Researcher: The target is a bacterial MaoC-like acyl dehydratase.

Target sequence: MEIGEVLPEFTCPPVTRTQLALFAGASGDHNPIHVDEDAAKASGLPGAIIHGMLSMAVLGQLVTGWVPQKNLRSFATRFAAMNYPGDAIICRGKVVGKCQEGGENLVDLELEAWNSRGEKTLAGSARVMLS

Starting nanobody, numbered sequentially along the chain: EVQLQASGGGFVQPGGSLRLSCAASGATSSNYYMGWFRQAPGKEREFVSAISSGFLGLHYYADSVKGRFTISRDNSKNTVYLQMNSLRAEDTATYYCAWTRRPPGYGSFEYWGQGTQVTVSS

Modelled complex:
């Protein structure tokens, strides 16, 4: 991998209401703004929103599909905009750095998630060890 | 052993549409990718599209087909589909279904089906 190389881009199709309900159960995040349109609107949102952790998990698959999880040294994201159950999630990544520490070859990645309305929803970074 | 059966190829005019199907059998892995490659005469085989088997069903597309091709799956039939719209002469190729445990872009696919011919001509 060389600096400037891009990871294979992927798109998560619009998350279904069934997928949101299953994620709410598995994650323990039962906040009604993720599953109930009326509750979300009562809270001032235009509708239900996708869990931030689900969006993070989608973006993380750029890295965990590439390297074994034990080789992932750091993964961090900053939330920038909302995803709604009609949005696709488009994930992109590129190599922005390389270094060698303690005999390990390390690669730094810049990661982004975008919704289908053209807004960046996550800005992320990761460091991985290559063997 | 994974066995792949592709169908749906044919002749179509530019701007037309075709839908390819690929049924998989013999797979025992719960985590895999299925997709499509194509090869025109005298050219190297190139990636077209793939879809993951997981909870989210992640979609991968080559730049040359984004916005025109749509991949989808029917897990009850272990079948993936490639809906090809706005076809162009350069889409003419033999299309191959393929299966792998690694994401697209990180190595060759492990199993391959027989090709199905797509010809786009006026």
């Amino acid at each position: 991998m060389e600096i400037g190389e891009v990871l294979p881009e992927f798109t998560c199709p619009p998350v279904t209401r069934t997928q949101l309900a299953l994620f709410a159960g598995a994650s323990g995040d039962h906040n009604p703004i993720h599953v109930d349109e009326d509750a979300a609107k009562a809270s001032g949102l235009p509708g239900a929103i996708i869990h931030g952790m689900l969006s993070m998990a989608v973006l993380g698959q750029l890295v965990t599909g590439w390297v074994p999880q034990k080789n992932l040294r750091s993964f961090a994201t900053r939330f920038a905009a909302m995803n709604y159950p009609g949005d696709a999630i488009i994930c992109r990544g590129k190599v922005v750095g390389k270094c060698q520490e303690g005999g390990e070859n390390l690669v730094d990645l810049e990661l982004e998630a975008w919704n289908s309305r053209g807004e960046k929803t996550l800005a992320g970074s990761a460091r991985v060890m290559l063997s | 052993e994974v066995q792949l059966q592709a169908s749906g190829g044919g002749f179509v005019q530019p701007g037309g549409s075709l839908r390819l199907s690929c049924a998989a059998s013999g797979a025992t892995s719960s985590n895999y990718y299925m997709g499509w490659f194509r090869q025109a005469p005298g050219k190297e085989r190139e990636f077209v599209s793939a879809i993951s088997s997981g909870f989210l069903g992640l979609h991968y597309y080559a730049d040359s087909v984004k916005g025109r091709f749509t991949i989808s799956r029917d897990n009850s039939k272990n079948t993936v589909y490639l809906q090809m719209n706005s076809l162009r002469a350069e889409d003419t190729a033999t299309y191959y279904c393929a299966w792998t445990r690694r994401p697209p872009g990180y190595g060759s696919f492990e199993y391959w089906g027989q090709g199905t011919q797509v010809t786009v001509s006026s």

Modeller: Every structure and outcome here comes from computational prediction rather than laboratory measurement.

Researcher: The first trial makes Arg102Tyr and Pro104Arg in the nanobody's CDR3. Arg102 has no consistent partner, and Pro104 only grazes target Pro8. What happens?

Modeller: The pair is predicted to weaken binding sharply. The variant has no reliable placement on the target, so neither substitution can be singled out. The starting design remains our template, the best so far.

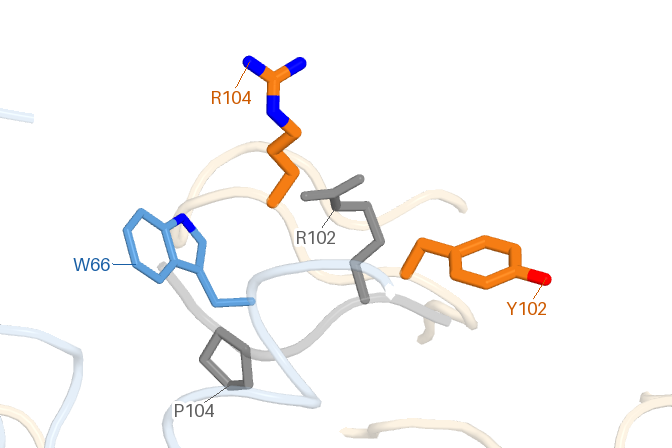
Arg102Tyr and Pro104Arg near target Trp66, with old side chains gray, new ones orange and target residues blue. In every panel, a dashed line is a polar contact in that particular model; only those that persist from model to model count as bonds in the text.

Researcher: Next, Arg102Tyr comes with Leu58Val in CDR2. Leu58 rests against target Phe10, Cys12 and Gln61.

Modeller: This is expected to hurt badly, and the binding position becomes uncertain. Valine is shorter and branches near the backbone, so it may not reach leucine's partners. Both trials so far also share Arg102Tyr, however.

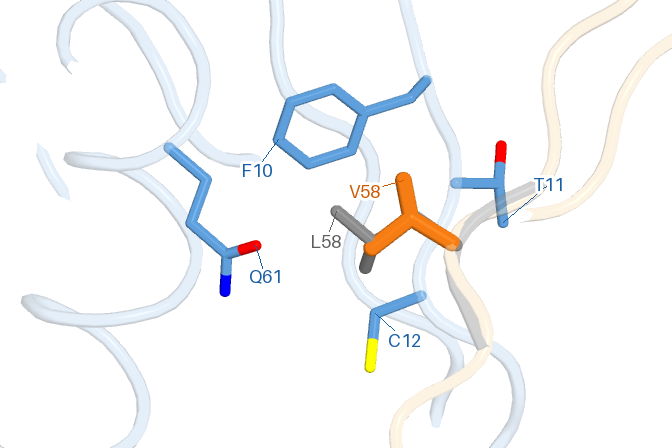
Leu58Val with target Phe10, Thr11, Cys12 and Gln61.

Researcher: What about Leu58Val with Tyr106Gln? Tyr106, in CDR3, lies against target Pro8 and Trp66.

Modeller: A large destabilization of the complex is predicted, with no dependable arrangement to inspect. Both substitutions remove nonpolar surface from contacting residues, and either might be responsible.

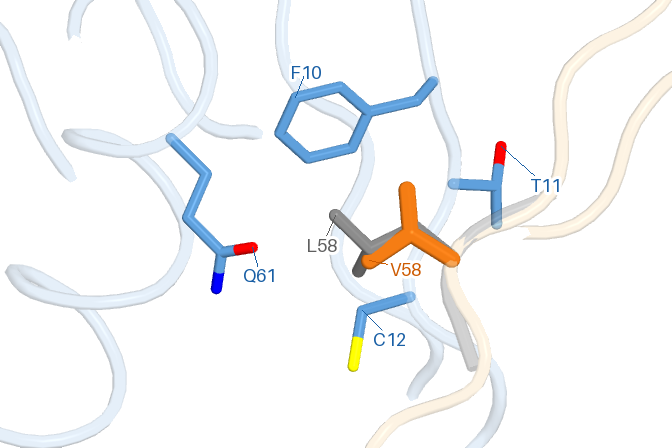
Leu58Val beside target Phe10, Thr11, Cys12 and Gln61.

Researcher: Now Leu58Val accompanies Pro103Met. That CDR3 proline sits against target Gly65, in a helix.

Modeller: They are predicted to be very damaging, and the docking is again unresolved. Leu58Val has now fared poorly with different partners, which casts suspicion on it without isolating it.

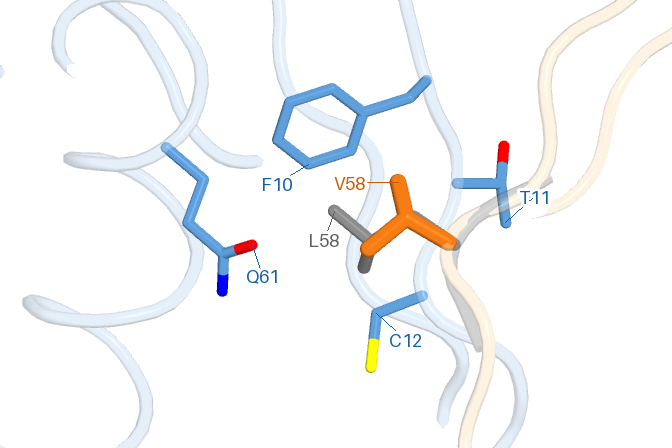
Leu58Val facing target Phe10, Thr11, Cys12 and Gln61.

Researcher: Suppose Pro103Met and Pro104Arg go together, replacing the prolines that touch target Gly65 and graze Pro8.

Modeller: That is predicted to strengthen binding, and both enter the template. Met103 meets target Pro8 and forms a backbone-to-backbone hydrogen bond with Gly65. Arg104 lies against target Trp66, hydrogen bonding to it through both backbone and side chain. Nearby, the nanobody's Arg102 now bonds to the backbone of target Thr64 and touches Val67, while Tyr106 loses its Trp66 contact.

Proline has a constrained backbone and no amide hydrogen to donate, so replacing both plausibly lets the loop settle against the target. Each substitution appeared earlier in a poorly rated pair, so context matters and the credit is shared.

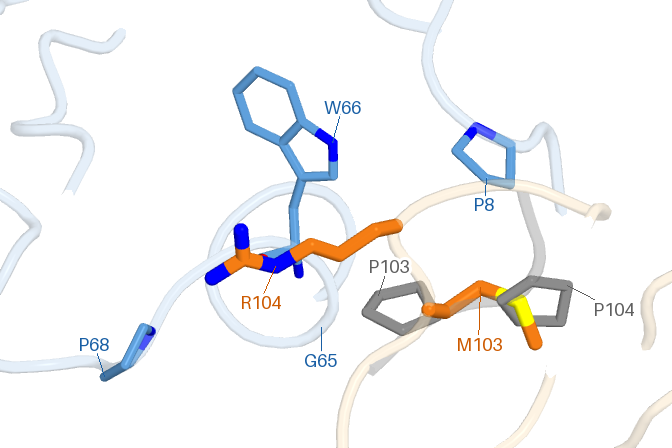
Pro103Met and Pro104Arg with target Pro8, Gly65, Trp66 and Pro68.

Researcher: On that template, what do Leu58Ser and Tyr106Leu do? Leu58 keeps its partners, while Tyr106 now touches target Pro8 and hydrogen bonds to the Glu9 backbone.

Modeller: Binding is predicted to weaken greatly, and no trustworthy complex emerges. Small, polar serine would cover little of target Phe10 and Cys12, and a leucine side chain cannot hydrogen bond. Either loss could contribute.

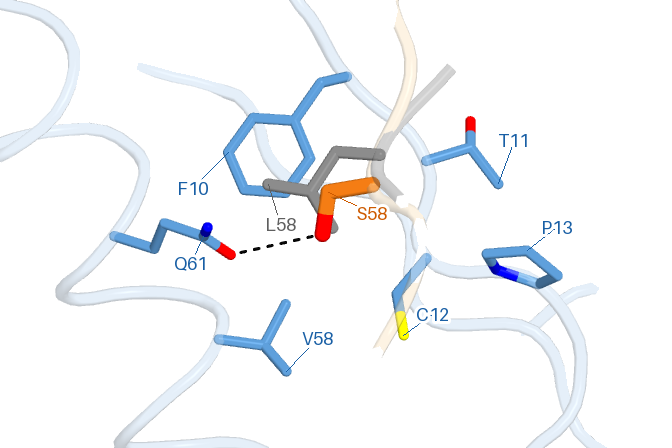
Leu58Ser with target Phe10, Thr11, Cys12, Pro13, Val58 and Gln61.

Researcher: Then come larger rings, Leu58Phe and Arg104Trp. These replace the leucine at target Phe10, Cys12 and Gln61, and the arginine bonded to Trp66.

Modeller: They are expected to hurt severely, leaving the nanobody's placement in doubt. Phenylalanine stays hydrophobic but may be the wrong shape for leucine's space, and rigid tryptophan may not lie where flexible arginine does.

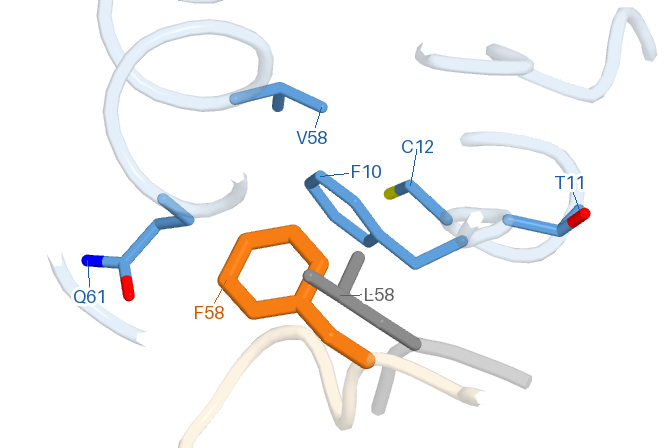
Leu58Phe with target Phe10, Thr11, Cys12, Val58 and Gln61.

Researcher: How about Arg104Phe and Tyr106Asn? The old residues engage target Trp66 and the Pro8–Glu9 stretch, respectively.

Modeller: This combination is predicted to destabilize the complex heavily, with no convincing bound geometry. Phenylalanine has no side-chain hydrogen bond donor, and asparagine has less reach than tyrosine. Disturbing both CDR3 contacts at once may be too much.

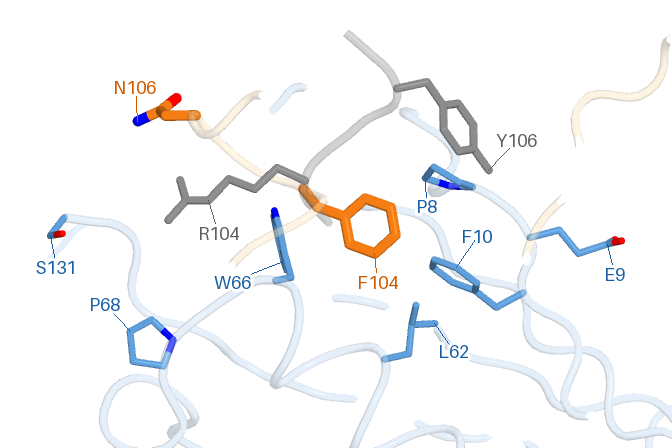
Arg104Phe and Tyr106Asn with target Pro8, Glu9, Phe10, Leu62, Trp66, Pro68 and Ser131.

Researcher: In CDR2, the next trial makes Phe55Ser and Gly57Leu. Phe55 leans on target Gln19 and Leu22 in a helix, and Gly57 brushes Thr11 and Pro13.

Modeller: The pair is predicted to be tolerated, with no real gain, so the template stays. Ser55 gives up the ring's contacts but hydrogen bonds to target Gln19 through its backbone. Leu57 only skims target Thr11, Cys12 and Pro13. The ring seems dispensable, although the substitutions could be offsetting each other.

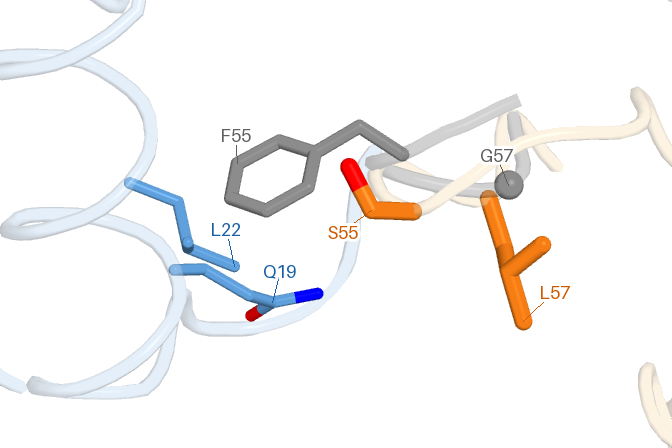
Phe55Ser and Gly57Leu, with target Gln19 and Leu22.

Researcher: What does Arg102Lys do alone? Arg102 bonds to the backbone of target Thr64 and touches Val67.

Modeller: Predicted binding is essentially unchanged, and the template keeps arginine. Lysine preserves those interactions and also bonds to the backbone of target Val67. Another long, positive side chain apparently does the same job, and an added hydrogen bond need not bring a gain.

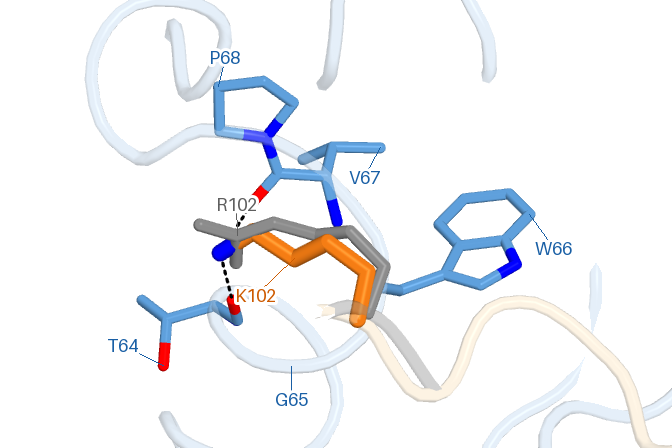
Arg102Lys with target Thr64, Gly65, Trp66, Val67 and Pro68.

Researcher: And Tyr106Arg, replacing the ring that touches target Pro8 and bonds to the Glu9 backbone?

Modeller: It is expected neither to help nor to hurt, so tyrosine stays. Arginine retains the bond to target Glu9 but loses the Pro8 contact. An aromatic ring therefore seems optional here. Reaching that backbone may matter more, which would fit the shorter glutamine, leucine and asparagine, though none was tried alone.

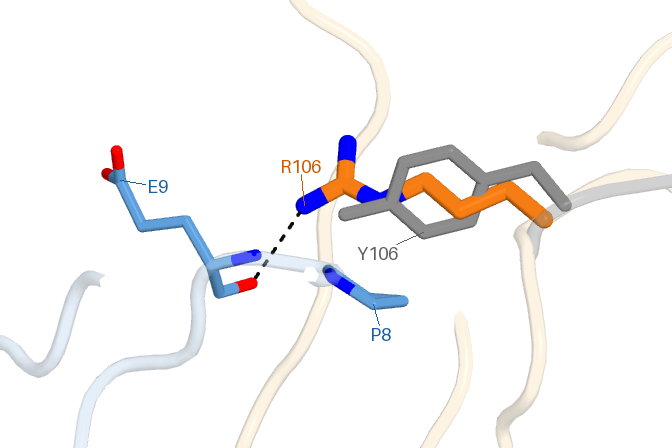
Tyr106Arg with target Pro8 and Glu9.

Researcher: Next, Tyr33Phe in CDR1 comes with Arg102Tyr. Tyr33 rests on target Gly65, and Arg102 still engages Thr64 and Val67.

Modeller: Together they are predicted to stabilize the complex, and the template takes both. Phe33 keeps the Gly65 contact without the hydroxyl. Tyr102 gives up the Thr64 bond and spreads over target Trp66, Val67 and Pro68, a nonpolar patch that should suit a ring.

Arg102Tyr fared badly in the opening trials, but with different partners and with Pro103 still present. The remodelled CDR3 may now position it better, although Tyr33Phe could also account for the gain.

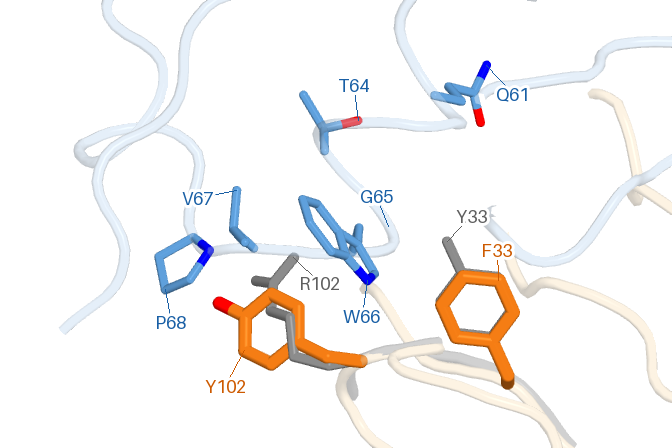
Arg102Tyr and Tyr33Phe with target Gln61, Thr64, Gly65, Trp66, Val67 and Pro68.

Researcher: What follows from Leu58Arg and Arg104Ser? Leu58 still contacts target Phe10, Cys12 and Gln61, and Arg104 holds on to Trp66.

Modeller: The prediction is that they are highly damaging. Arg58 keeps target Phe10 and Gln61 and bonds to the Gln61 backbone, but loses Cys12. Ser104 hardly reaches target Trp66. Placing a charge in a largely nonpolar site probably costs more than the new bond repays, though the shorter residue at 104 may contribute.

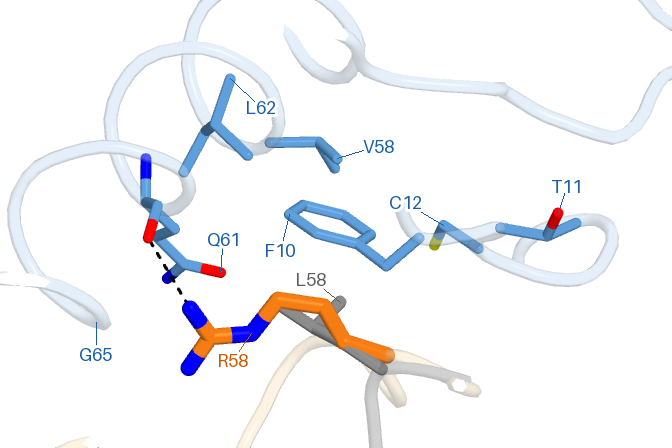
Leu58Arg with target Phe10, Thr11, Cys12, Val58, Gln61, Leu62 and Gly65.

Researcher: Consider Phe33Trp, enlarging the ring on target Gly65, with Leu58Met at the Phe10, Cys12 and Gln61 site.

Modeller: These are predicted to weaken binding considerably, and where the nanobody sits becomes unclear. Tryptophan may crowd the target helix, while unbranched methionine may fit less snugly than leucine. The two effects cannot be separated.

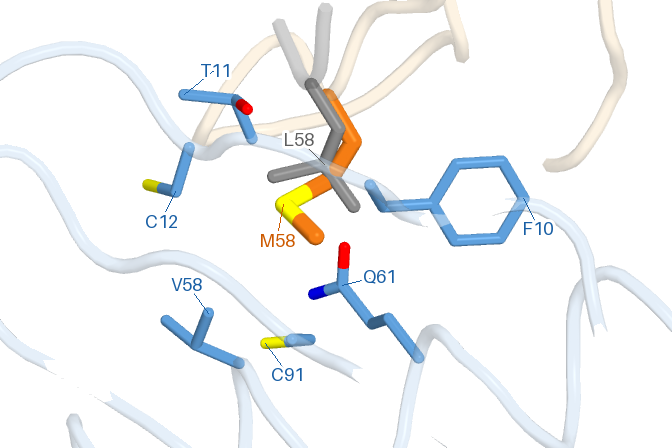
Leu58Met with target Phe10, Thr11, Cys12, Val58, Gln61 and Cys91.

Researcher: What about Leu56Trp alone? This CDR2 leucine currently touches target Cys12 and Leu54.

Modeller: It is predicted to be advantageous and joins the template. Trp56 keeps both partners and also reaches target Val15, Gln19, Val58 and Gln61. The broad ring appears to fill a mostly hydrophobic space between strand and helices that leucine only partly occupies. As the sole substitution, it earns the credit.

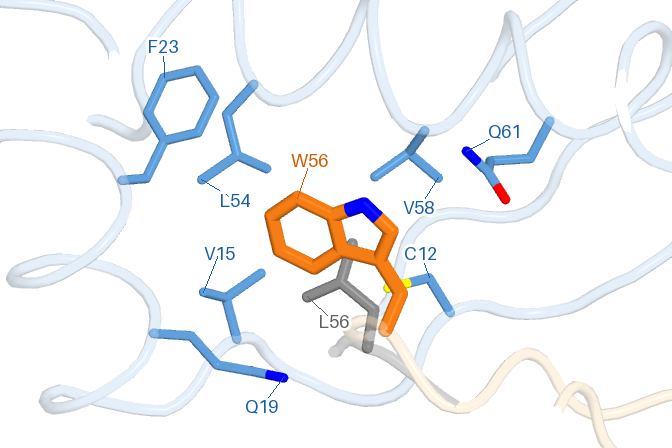
Leu56Trp with target Cys12, Val15, Gln19, Phe23, Leu54, Val58 and Gln61.

Researcher: And Arg104Lys? Arg104 lies against target Trp66 and hydrogen bonds to it through its own backbone.

Modeller: The substitution is predicted to be tolerated without improvement, so arginine stays. Lysine makes only glancing contact with target Pro8 and Trp66. The contacts do not explain why so little is lost, though length and positive charge are preserved.

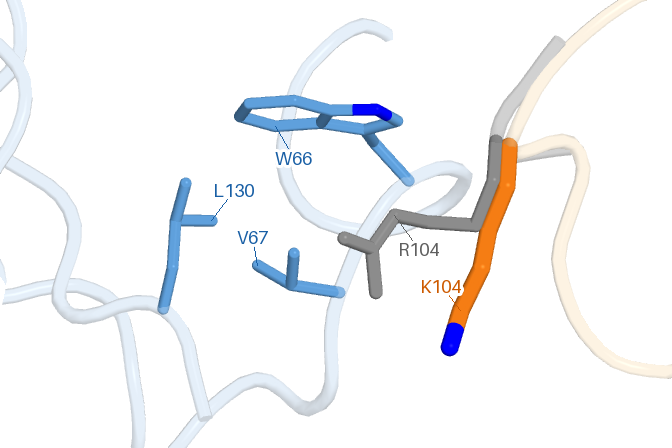
Arg104Lys with target Trp66, Val67 and Leu130.

Researcher: Which design comes out best overall?

Modeller: The one carrying Tyr33Phe, Leu56Trp, Arg102Tyr, Pro103Met and Pro104Arg. It is predicted to bind far more strongly than the start, with a confidently modelled interface.

Final sequence: EVQLQASGGGFVQPGGSLRLSCAASGATSSNYFMGWFRQAPGKEREFVSAISSGFWGLHYYADSVKGRFTISRDNSKNTVYLQMNSLRAEDTATYYCAWTRYMRGYGSFEYWGQGTQVTVSS

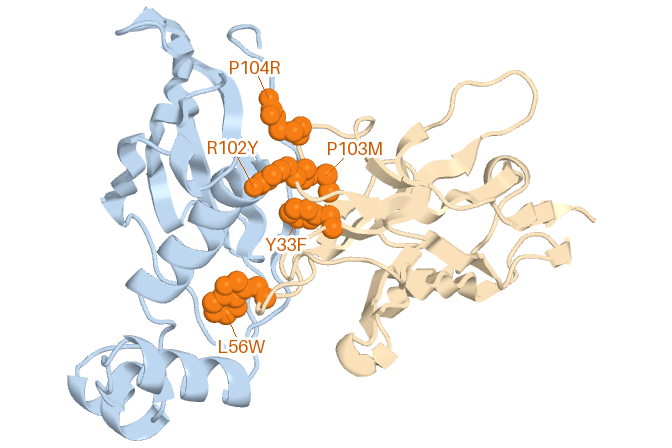
The final complex, with the target pale blue, the nanobody pale orange and side chains that differ from the start as orange spheres.

Researcher: So what does this target want from a binder?

Modeller: The predictions favor hydrophobic CDR2 residues around target Cys12: a large ring at 56 and leucine at 58. Every variant replacing Leu58 fares much worse, although each also carries another substitution. Beside them, the nanobody's His59 pairs its backbone with target Thr11, Tyr60 covers Pro8 through Phe10, and Lys66 forms a salt bridge with Glu9. Those positions are untested.

Along target Gly65 to Pro68, the predictions favor phenylalanine at 33 paired with tyrosine at 102, methionine at 103, and a long, positive side chain at 104. Position 106 accepts tyrosine or arginine, both reaching the backbone of target Glu9, and positions 55 and 57 show some freedom.

They argue against keeping the prolines at 103 and 104 and against altering Leu58. More tentatively, because the evidence comes from pairs, they disfavor tryptophan at 33, aromatic residues or serine at 104, and shorter side chains at 106.